# Side-chain replacements in a minibinder against a DUF2442 domain-containing protein

The target was a DUF2442 domain-containing protein from Bacteroidota.

Target sequence: MRTLAVTEAEYIDQYRLRVTFSDETSQVIDFGPFLLIHPHPQHDKYRKLANFKRFKAERGNVVWGRDWDLIFPVAQLHQGYVGPAVY

Starting binder sequence: SLDPKYIEEVKKKAKKFIEKYGIKGEKIASALVDFLVNNPDSKKPPEDLGRIIKKVYKEETGEDKISELIVNNITAFAITVYNEAKEKQALEQ

Predicted complex (target, then binder):
Amino acid sequence: MRTLAVTEAEYIDQYRLRVTFSDETSQVIDFGPFLLIHPHPQHDKYRKLANFKRFKAERGNVVWGRDWDLIFPVAQLHQGYVGPAVY
Amino acid sequence: SLDPKYIEEVKKKAKKFIEKYGIKGEKIASALVDFLVNNPDSKKPPEDLGRIIKKVYKEETGEDKISELIVNNITAFAITVYNEAKEKQALEQ
Repeated sequence: MRTLAVTEAEYIDQYRLRVTFSDETSQVIDFGPFLLIHPHPQHDKYRKLANFKRFKAERGNVVWGRDWDLIFPVAQLHQGYVGPAVY
Repeated sequence: SLDPKYIEEVKKKAKKFIEKYGIKGEKIASALVDFLVNNPDSKKPPEDLGRIIKKVYKEETGEDKISELIVNNITAFAITVYNEAKEKQALEQ
């Protein structure tokens, strides 16, 4: 199938997760640079590690918050990075 | 391809998600879903959708800047609901 999805996410340390995808590959993603550089009221609470650790794999994504306060495009995670959309 | 009824469902879901940020969602949602439907071979869909969000946002508000978090969230959600609709259609056929 061509649908790429997150199947599992595991906490490593700091702001790093190991993310496993539907193609059976995995990546270690460091969310710290994005979270620390791009302040926003809807995600600043996830700079606290206790809140950051409350991620889950849901509907093919790594998500934070019941209303998906923080998510990242799966294709970017699959390539091993977190960042803004390309200009 | 995606049946028109599923296209409309995806647009409605994306519009609702976008509007929770206080942003007009109809044009953005329509443009994102139309892109996904018409460009199944896009090499970098998140980057393409992000560009569309920023373009339509500027056209509607006159503002050049929108939070990268909001752009990423909208992008990821639109792709998710689009993929779910494709899976739902495949199961019904």

All structures and effects on binding described here were computed, not measured.

## E68W

Binder E68, in helix 4, rested against target P84. Predictions suggested that E68W was likely a wash, so the starting design remained the running best. The tryptophan also reached target F34, H38 and G83, while binder E47 lost its hydrogen bond to target Y81. Covering more surface here apparently brought no net benefit.

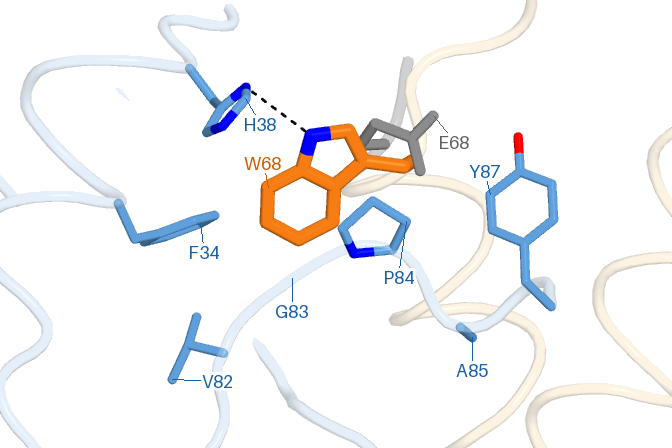
E68W near target F34, H38 and P84, with the old side chain gray, the new one orange and target residues blue. These views use one predicted model apiece and draw its polar contacts as dashes; the text goes by what most predictions agree on, which may be fewer bonds.

## A76Y and T80R

In helix 4, binder A76 sat against target I71, F72 and P73, while binder T80 touched target W68 and hydrogen-bonded to N61. Introducing A76Y and T80R was predicted to lower binding sharply, and both were dropped. The mutant could not be placed reliably on the target. Crowding by either larger side chain was a plausible cause.

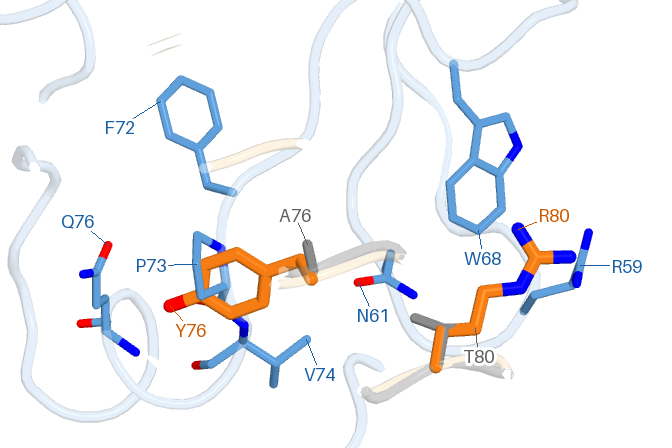
A76Y and T80R laid onto the earlier design's pose, near target N61, W68, F72 and P73.

## N83T

Binder N83, farther along helix 4, touched target T3. N83T left predicted affinity about as it was and was not kept. Threonine held the same contact, suggesting that the amide was dispensable. Elsewhere, binder N72 gained a hydrogen bond to the backbone of target A85, and binder E47 lost its bond to target Y81.

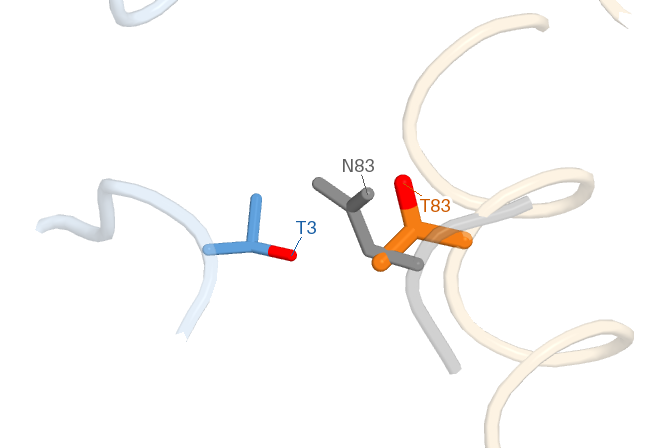
N83T beside target T3.

## R51E

Binder R51, in helix 3, only grazed target Y87. With R51E installed, the design was modelled as an equivalent binder, and arginine stayed. Glutamate made no lasting contact with the target, so the position was probably too peripheral for a charge reversal to matter.

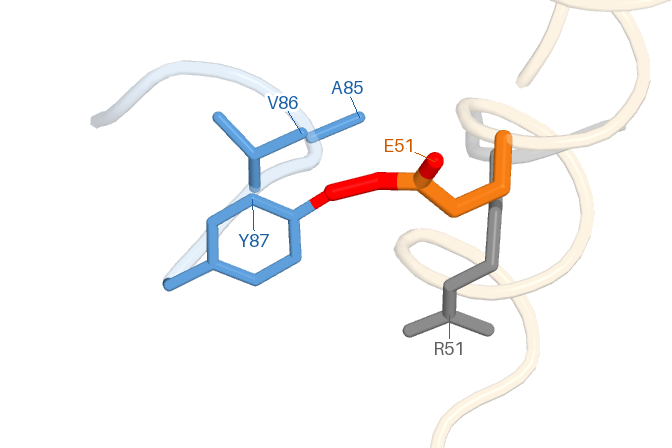
R51E with target A85, V86 and Y87.

## N73R

Binder N73, in helix 4, lay against target I71 and hydrogen-bonded to the backbone of D69 and I71 in a target loop. The N73R mutant's predicted affinity decreased, and it was set aside. Arginine bonded to target Q42 and the D69 backbone but lost the bond to I71; binder E47 also lost its bond to target Y81. A short amide, able both to donate and to accept hydrogen bonds, probably matched this loop better.

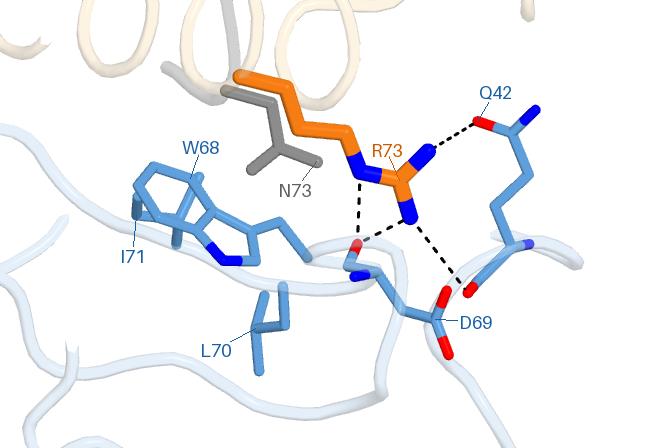
N73R among target Q42, D69 and I71.

## I70L and A76Y

Binder I70, in helix 4, contacted target H40, and binder A76 faced target I71, F72 and P73. Computed affinity following I70L and A76Y turned out far lower, so neither was carried forward. No dependable binding arrangement emerged. Sharing A76Y with the earlier severe loss made the tyrosine the main suspect, although it was never tested alone.

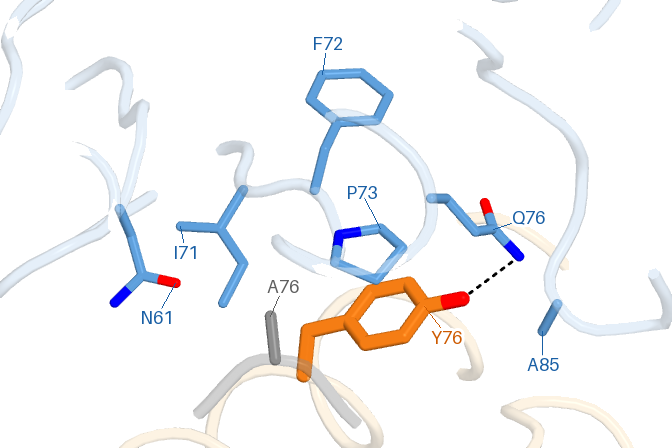
A76Y near target I71, F72 and P73.

## N72Y and N73W

In helix 4, binder N72 touched target P73, while binder N73 bonded to the backbone of target D69 and I71. The pair N72Y and N73W was likely a setback, according to the prediction, and was discarded.

The binder shifted on the target. Its tyrosine spread across target F34, F72, P73 and P84 and bonded to Q76 and the G83 backbone, while its tryptophan met target F34 and H43. Binder helix 1 gained contacts as helix 3 lost some. The new interactions seemingly could not make up for the backbone bonds of binder N73.

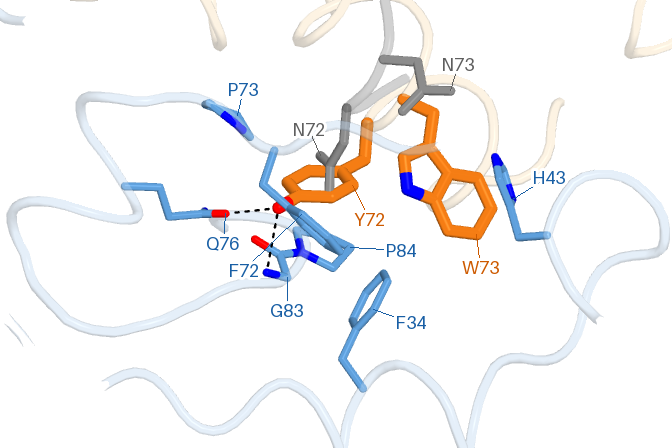
N72Y and N73W among target F34, H43, P73, Q76 and G83.

## N73L

This replacement changed only binder N73, the partner of the target backbone at D69 and I71. Introducing N73L was expected to lower binding, so asparagine stayed. Leucine leaned on target F34 and F72, and the binder lost contacts with target T3, A75 and Y81. Leucine is close to asparagine in size, but its side chain cannot hydrogen-bond, which pointed to polar chemistry as part of this position's job.

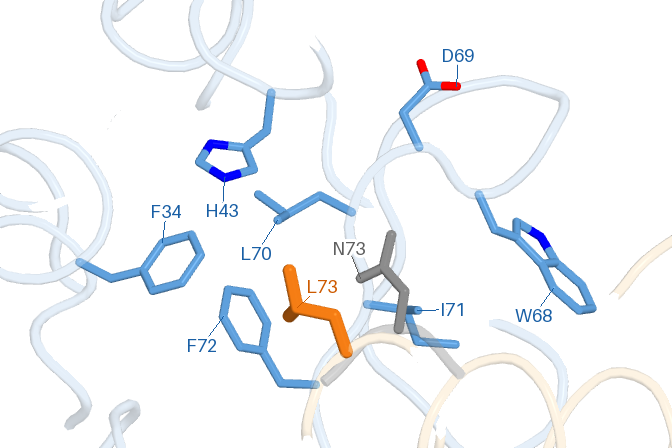
N73L near target F34, D69, I71 and F72.

## N72Y

Binder N72, which lay against target P73, was next replaced alone. N72Y weakened predicted affinity and was not kept. The ring again contacted target F34, F72, P73, Q76 and P84 and bonded to the G83 backbone. These added contacts did not explain the loss, though the ring may have been too bulky to sit comfortably.

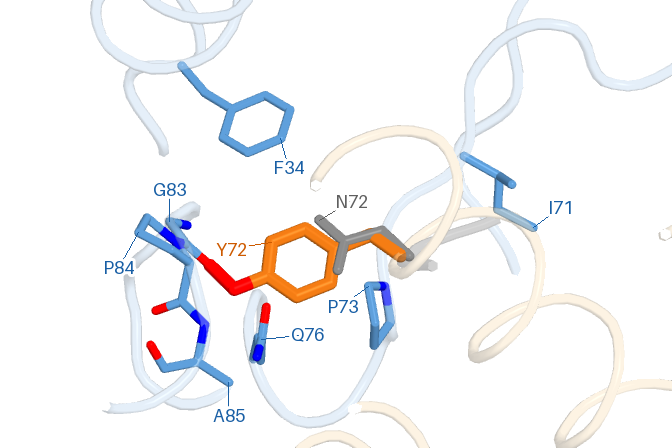
N72Y among target F34, P73, Q76, G83 and P84.

## E87N

Binder E87, late in helix 4, just brushed target T3. With E87N installed, the design was predicted to bind about equally well, and the running best stood. Asparagine was similarly remote from T3, so probably neither residue contributed much.

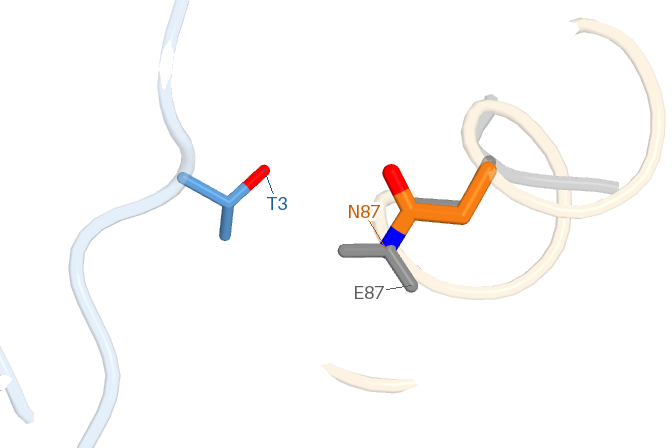
E87N with target T3.

## A76M

The methyl group of binder A76 was tucked against target I71, F72 and P73. The A76M mutant's computed affinity decreased steeply, and alanine was retained. The prediction gave no trustworthy placement for the binder. Because methionine is both nonpolar and flexible, this single replacement suggested that the site simply lacked room for a long side chain.

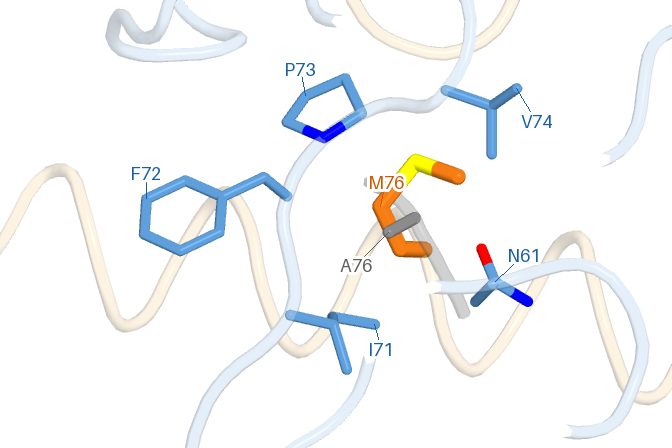
A76M beside target I71, F72 and P73.

## E47D and N83D

Binder E47, in helix 3, hydrogen-bonded to target Y81, and binder N83 touched target T3. Modelled affinity following E47D and N83D turned out essentially unchanged, and neither was adopted. Binder D83 still met T3, but the shorter D47 only skimmed target Q76, Y81, A85 and V86. The bond to Y81 therefore seemed to be worth little.

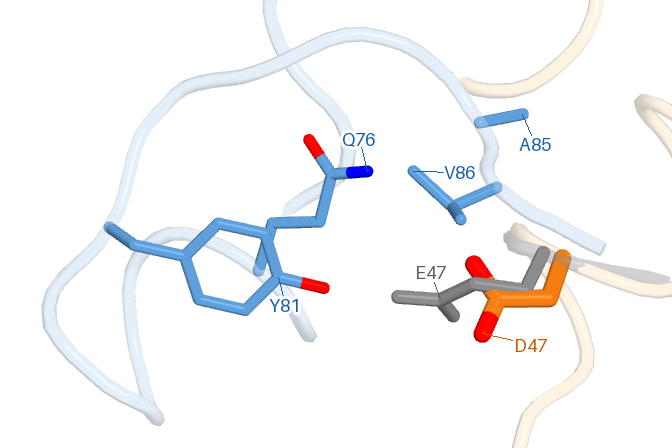
E47D near target Q76, Y81, A85 and V86.

## N72T

Binder N72, against target P73, was this time replaced with threonine. The prediction marked N72T as a likely improvement, and the mutant became the running best. Threonine touched target F72 as well as P73, although binder P46 lost contact with target A75. A compact side chain with a methyl group may have suited this nonpolar patch without the bulk of tyrosine.

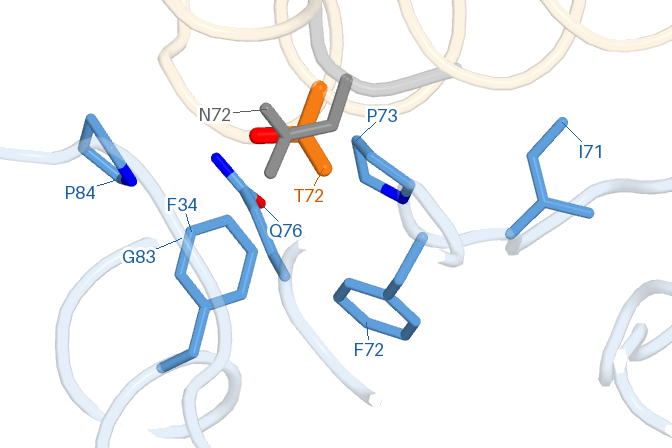
N72T among target F34, F72 and P73.

## T72V and E84Q

Binder T72 rested on target F72 and P73, and binder E84, also in helix 4, formed a salt bridge with target R59. Introducing T72V and E84Q was predicted to lower binding, so both were dropped. Valine added a contact with target F34, and binder K20 gained a backbone hydrogen bond to target Q42, but glutamine hardly reached R59. Losing the threonine hydroxyl, the salt bridge or both could have been responsible.

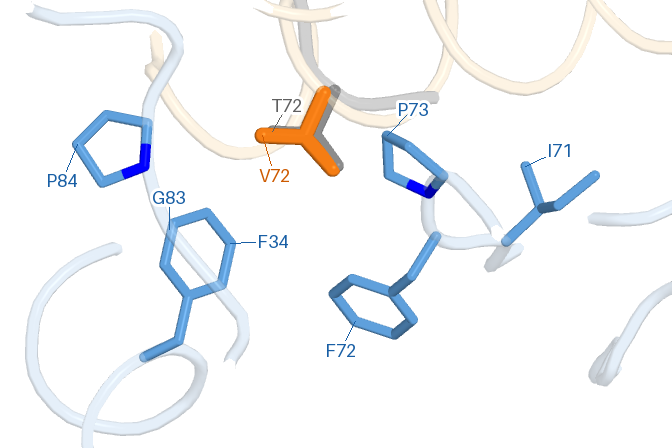
T72V beside target F34, F72 and P73.

## I70V and T80N

Binder I70 touched target H40, while binder T80 lay on target W68 and bonded to N61, in a target strand. Together, I70V and T80N improved predicted affinity, and they joined N72T in the running best.

Both new residues kept their predecessors' partners. The gains appeared elsewhere: binder Y21, L69 and T72 picked up target H40, F72 and F34, respectively. The binder may have settled more snugly, but neither replacement could be credited separately.

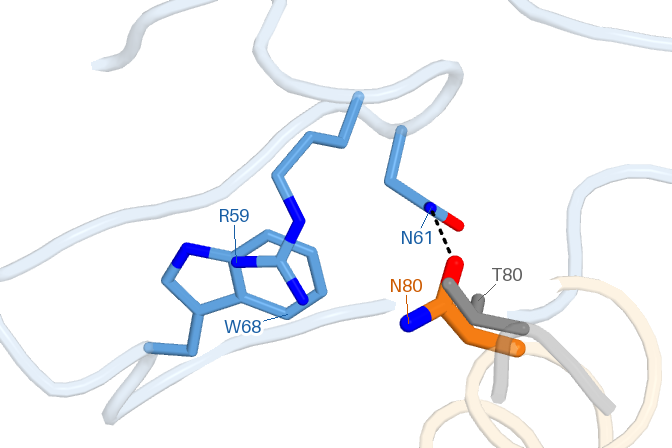
T80N near target R59, N61 and W68.

## E47D and N80I

Binder E47 bonded to target Y81 and touched A85; binder N80 bonded to target N61 and touched W68. With E47D and N80I installed, the design was computed to be an equivalent binder, and the pair was not kept.

Aspartate bonded to the backbone of target V86 instead, and isoleucine contacted N61 and W68 without a hydrogen bond. Binder F17 and F77 gained contact with target I71, and binder L69 with target L35. Added nonpolar contact may have offset the lost bond to N61.

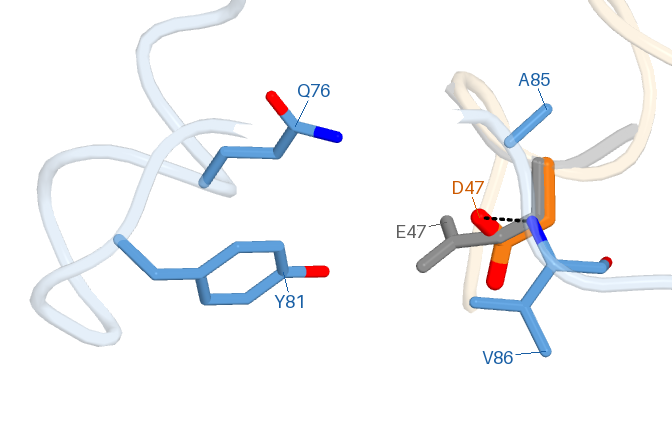
E47D with target Y81, A85 and V86.

## P46V

Binder P46, in helix 3, lay against target P73 and Q76. The P46V mutant's predicted affinity increased, making it the running best. Valine touched target P73 and A85, binder R51 reached target V86, and binder T72 bonded to the backbone of target A85. A closer fit to this target loop probably outweighed the loss of binder E47's bond to target Y81 and binder L69's contact with target L70.

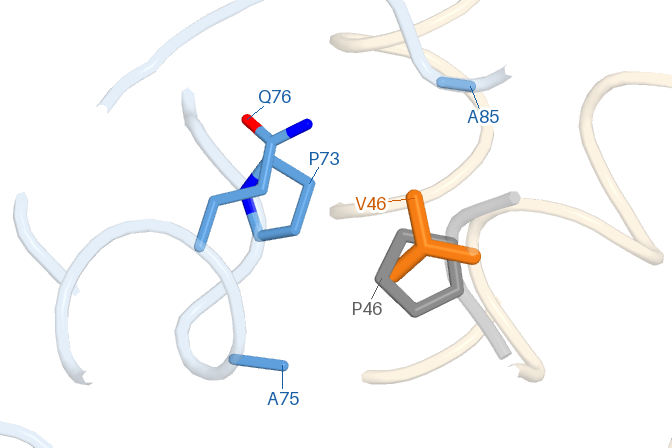
P46V among target P73, Q76 and A85.

## E68N and A76S

Binder E68 now touched target F34, H38 and P84, and binder A76 still faced target I71, F72 and P73. Expected affinity following E68N and A76S turned out lower, and both were discarded. The old contacts survived, serine added a bond to the backbone of target I71, and binder K54 reached target V86, so the contacts did not explain the decline. Burying a hydroxyl or removing a charge might have carried a cost.

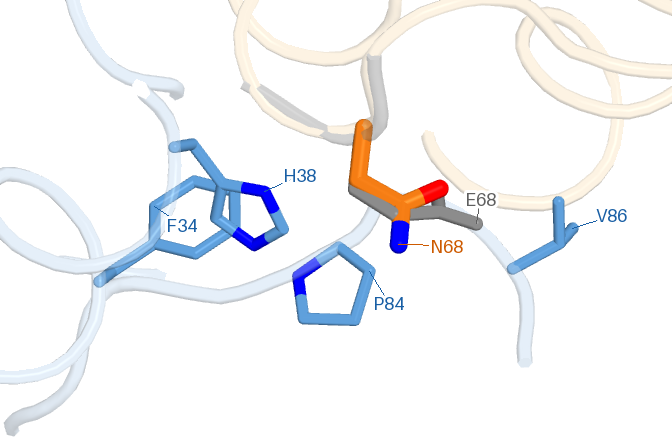
E68N near target F34, H38 and P84.

## F77Y

Binder F77, in helix 4, leaned on target W68. By prediction, F77Y was likely a wash, and phenylalanine stayed. Tyrosine made the same contact, suggesting that its ring served equally well and its hydroxyl added little.

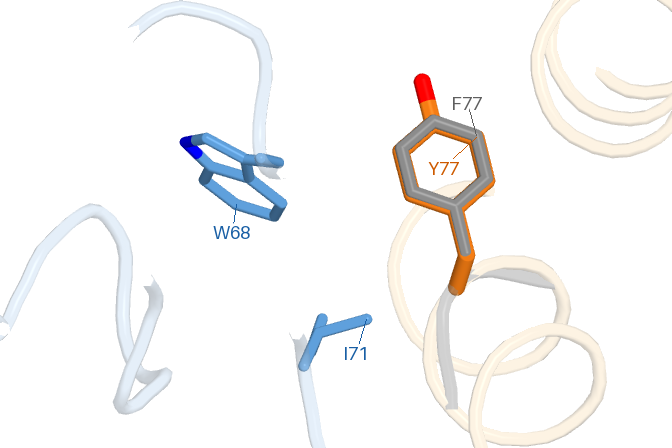
F77Y beside target W68 and I71.

## The design with P46V, I70V, N72T and T80N

The best design overall carried P46V, I70V, N72T and T80N. It was predicted to bind far better than the starting design, and its interface was modelled with confidence.

Final binder sequence: SLDPKYIEEVKKKAKKFIEKYGIKGEKIASALVDFLVNNPDSKKPVEDLGRIIKKVYKEETGEDKISELVVTNITAFAINVYNEAKEKQALEQ

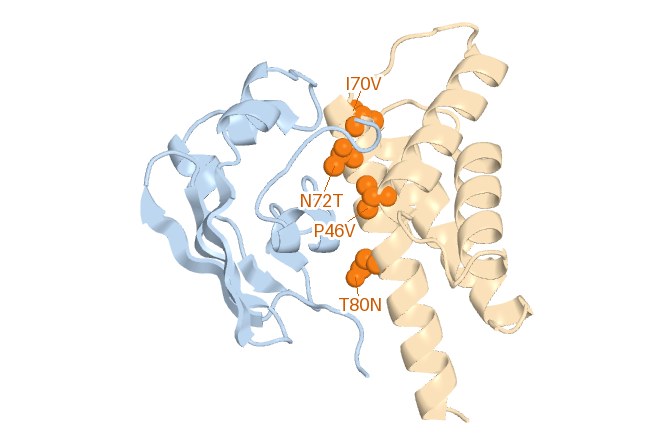
The whole final complex, with the target pale blue, the binder pale orange and the side chains that differ from the start as orange spheres.

## What this target wanted from a binder

The predictions favored an interface carried by binder helix 4, with compact side chains at its center. Position 76 did best as alanine, fitted against target I71, F72 and P73. Position 73 favored asparagine, which in the final design bonded to target H43 and the backbone of D69 and I71. Position 72 favored threonine, which combined contact with target F34 and P73 with bonds to the backbone of G83 and A85.

Around that center, the predictions favored valine at binder position 46, against target P73 and A85, and binder V70 and N80 as a pair. Binder Y21 and L69, an aromatic ring at position 77 and the salt bridge from binder E84 to target R59 also belonged to the modelled interface, though their separate contributions were not established. Binder positions 47, 51, 83 and 87 tolerated the replacements tried.

Above all, the predictions argued against bulk at binder position 76, and also against tyrosine at 72 and arginine or leucine at 73. Extra contacts alone were a poor guide: close fit and hydrogen bonds to the target's loop backbones appeared to matter more.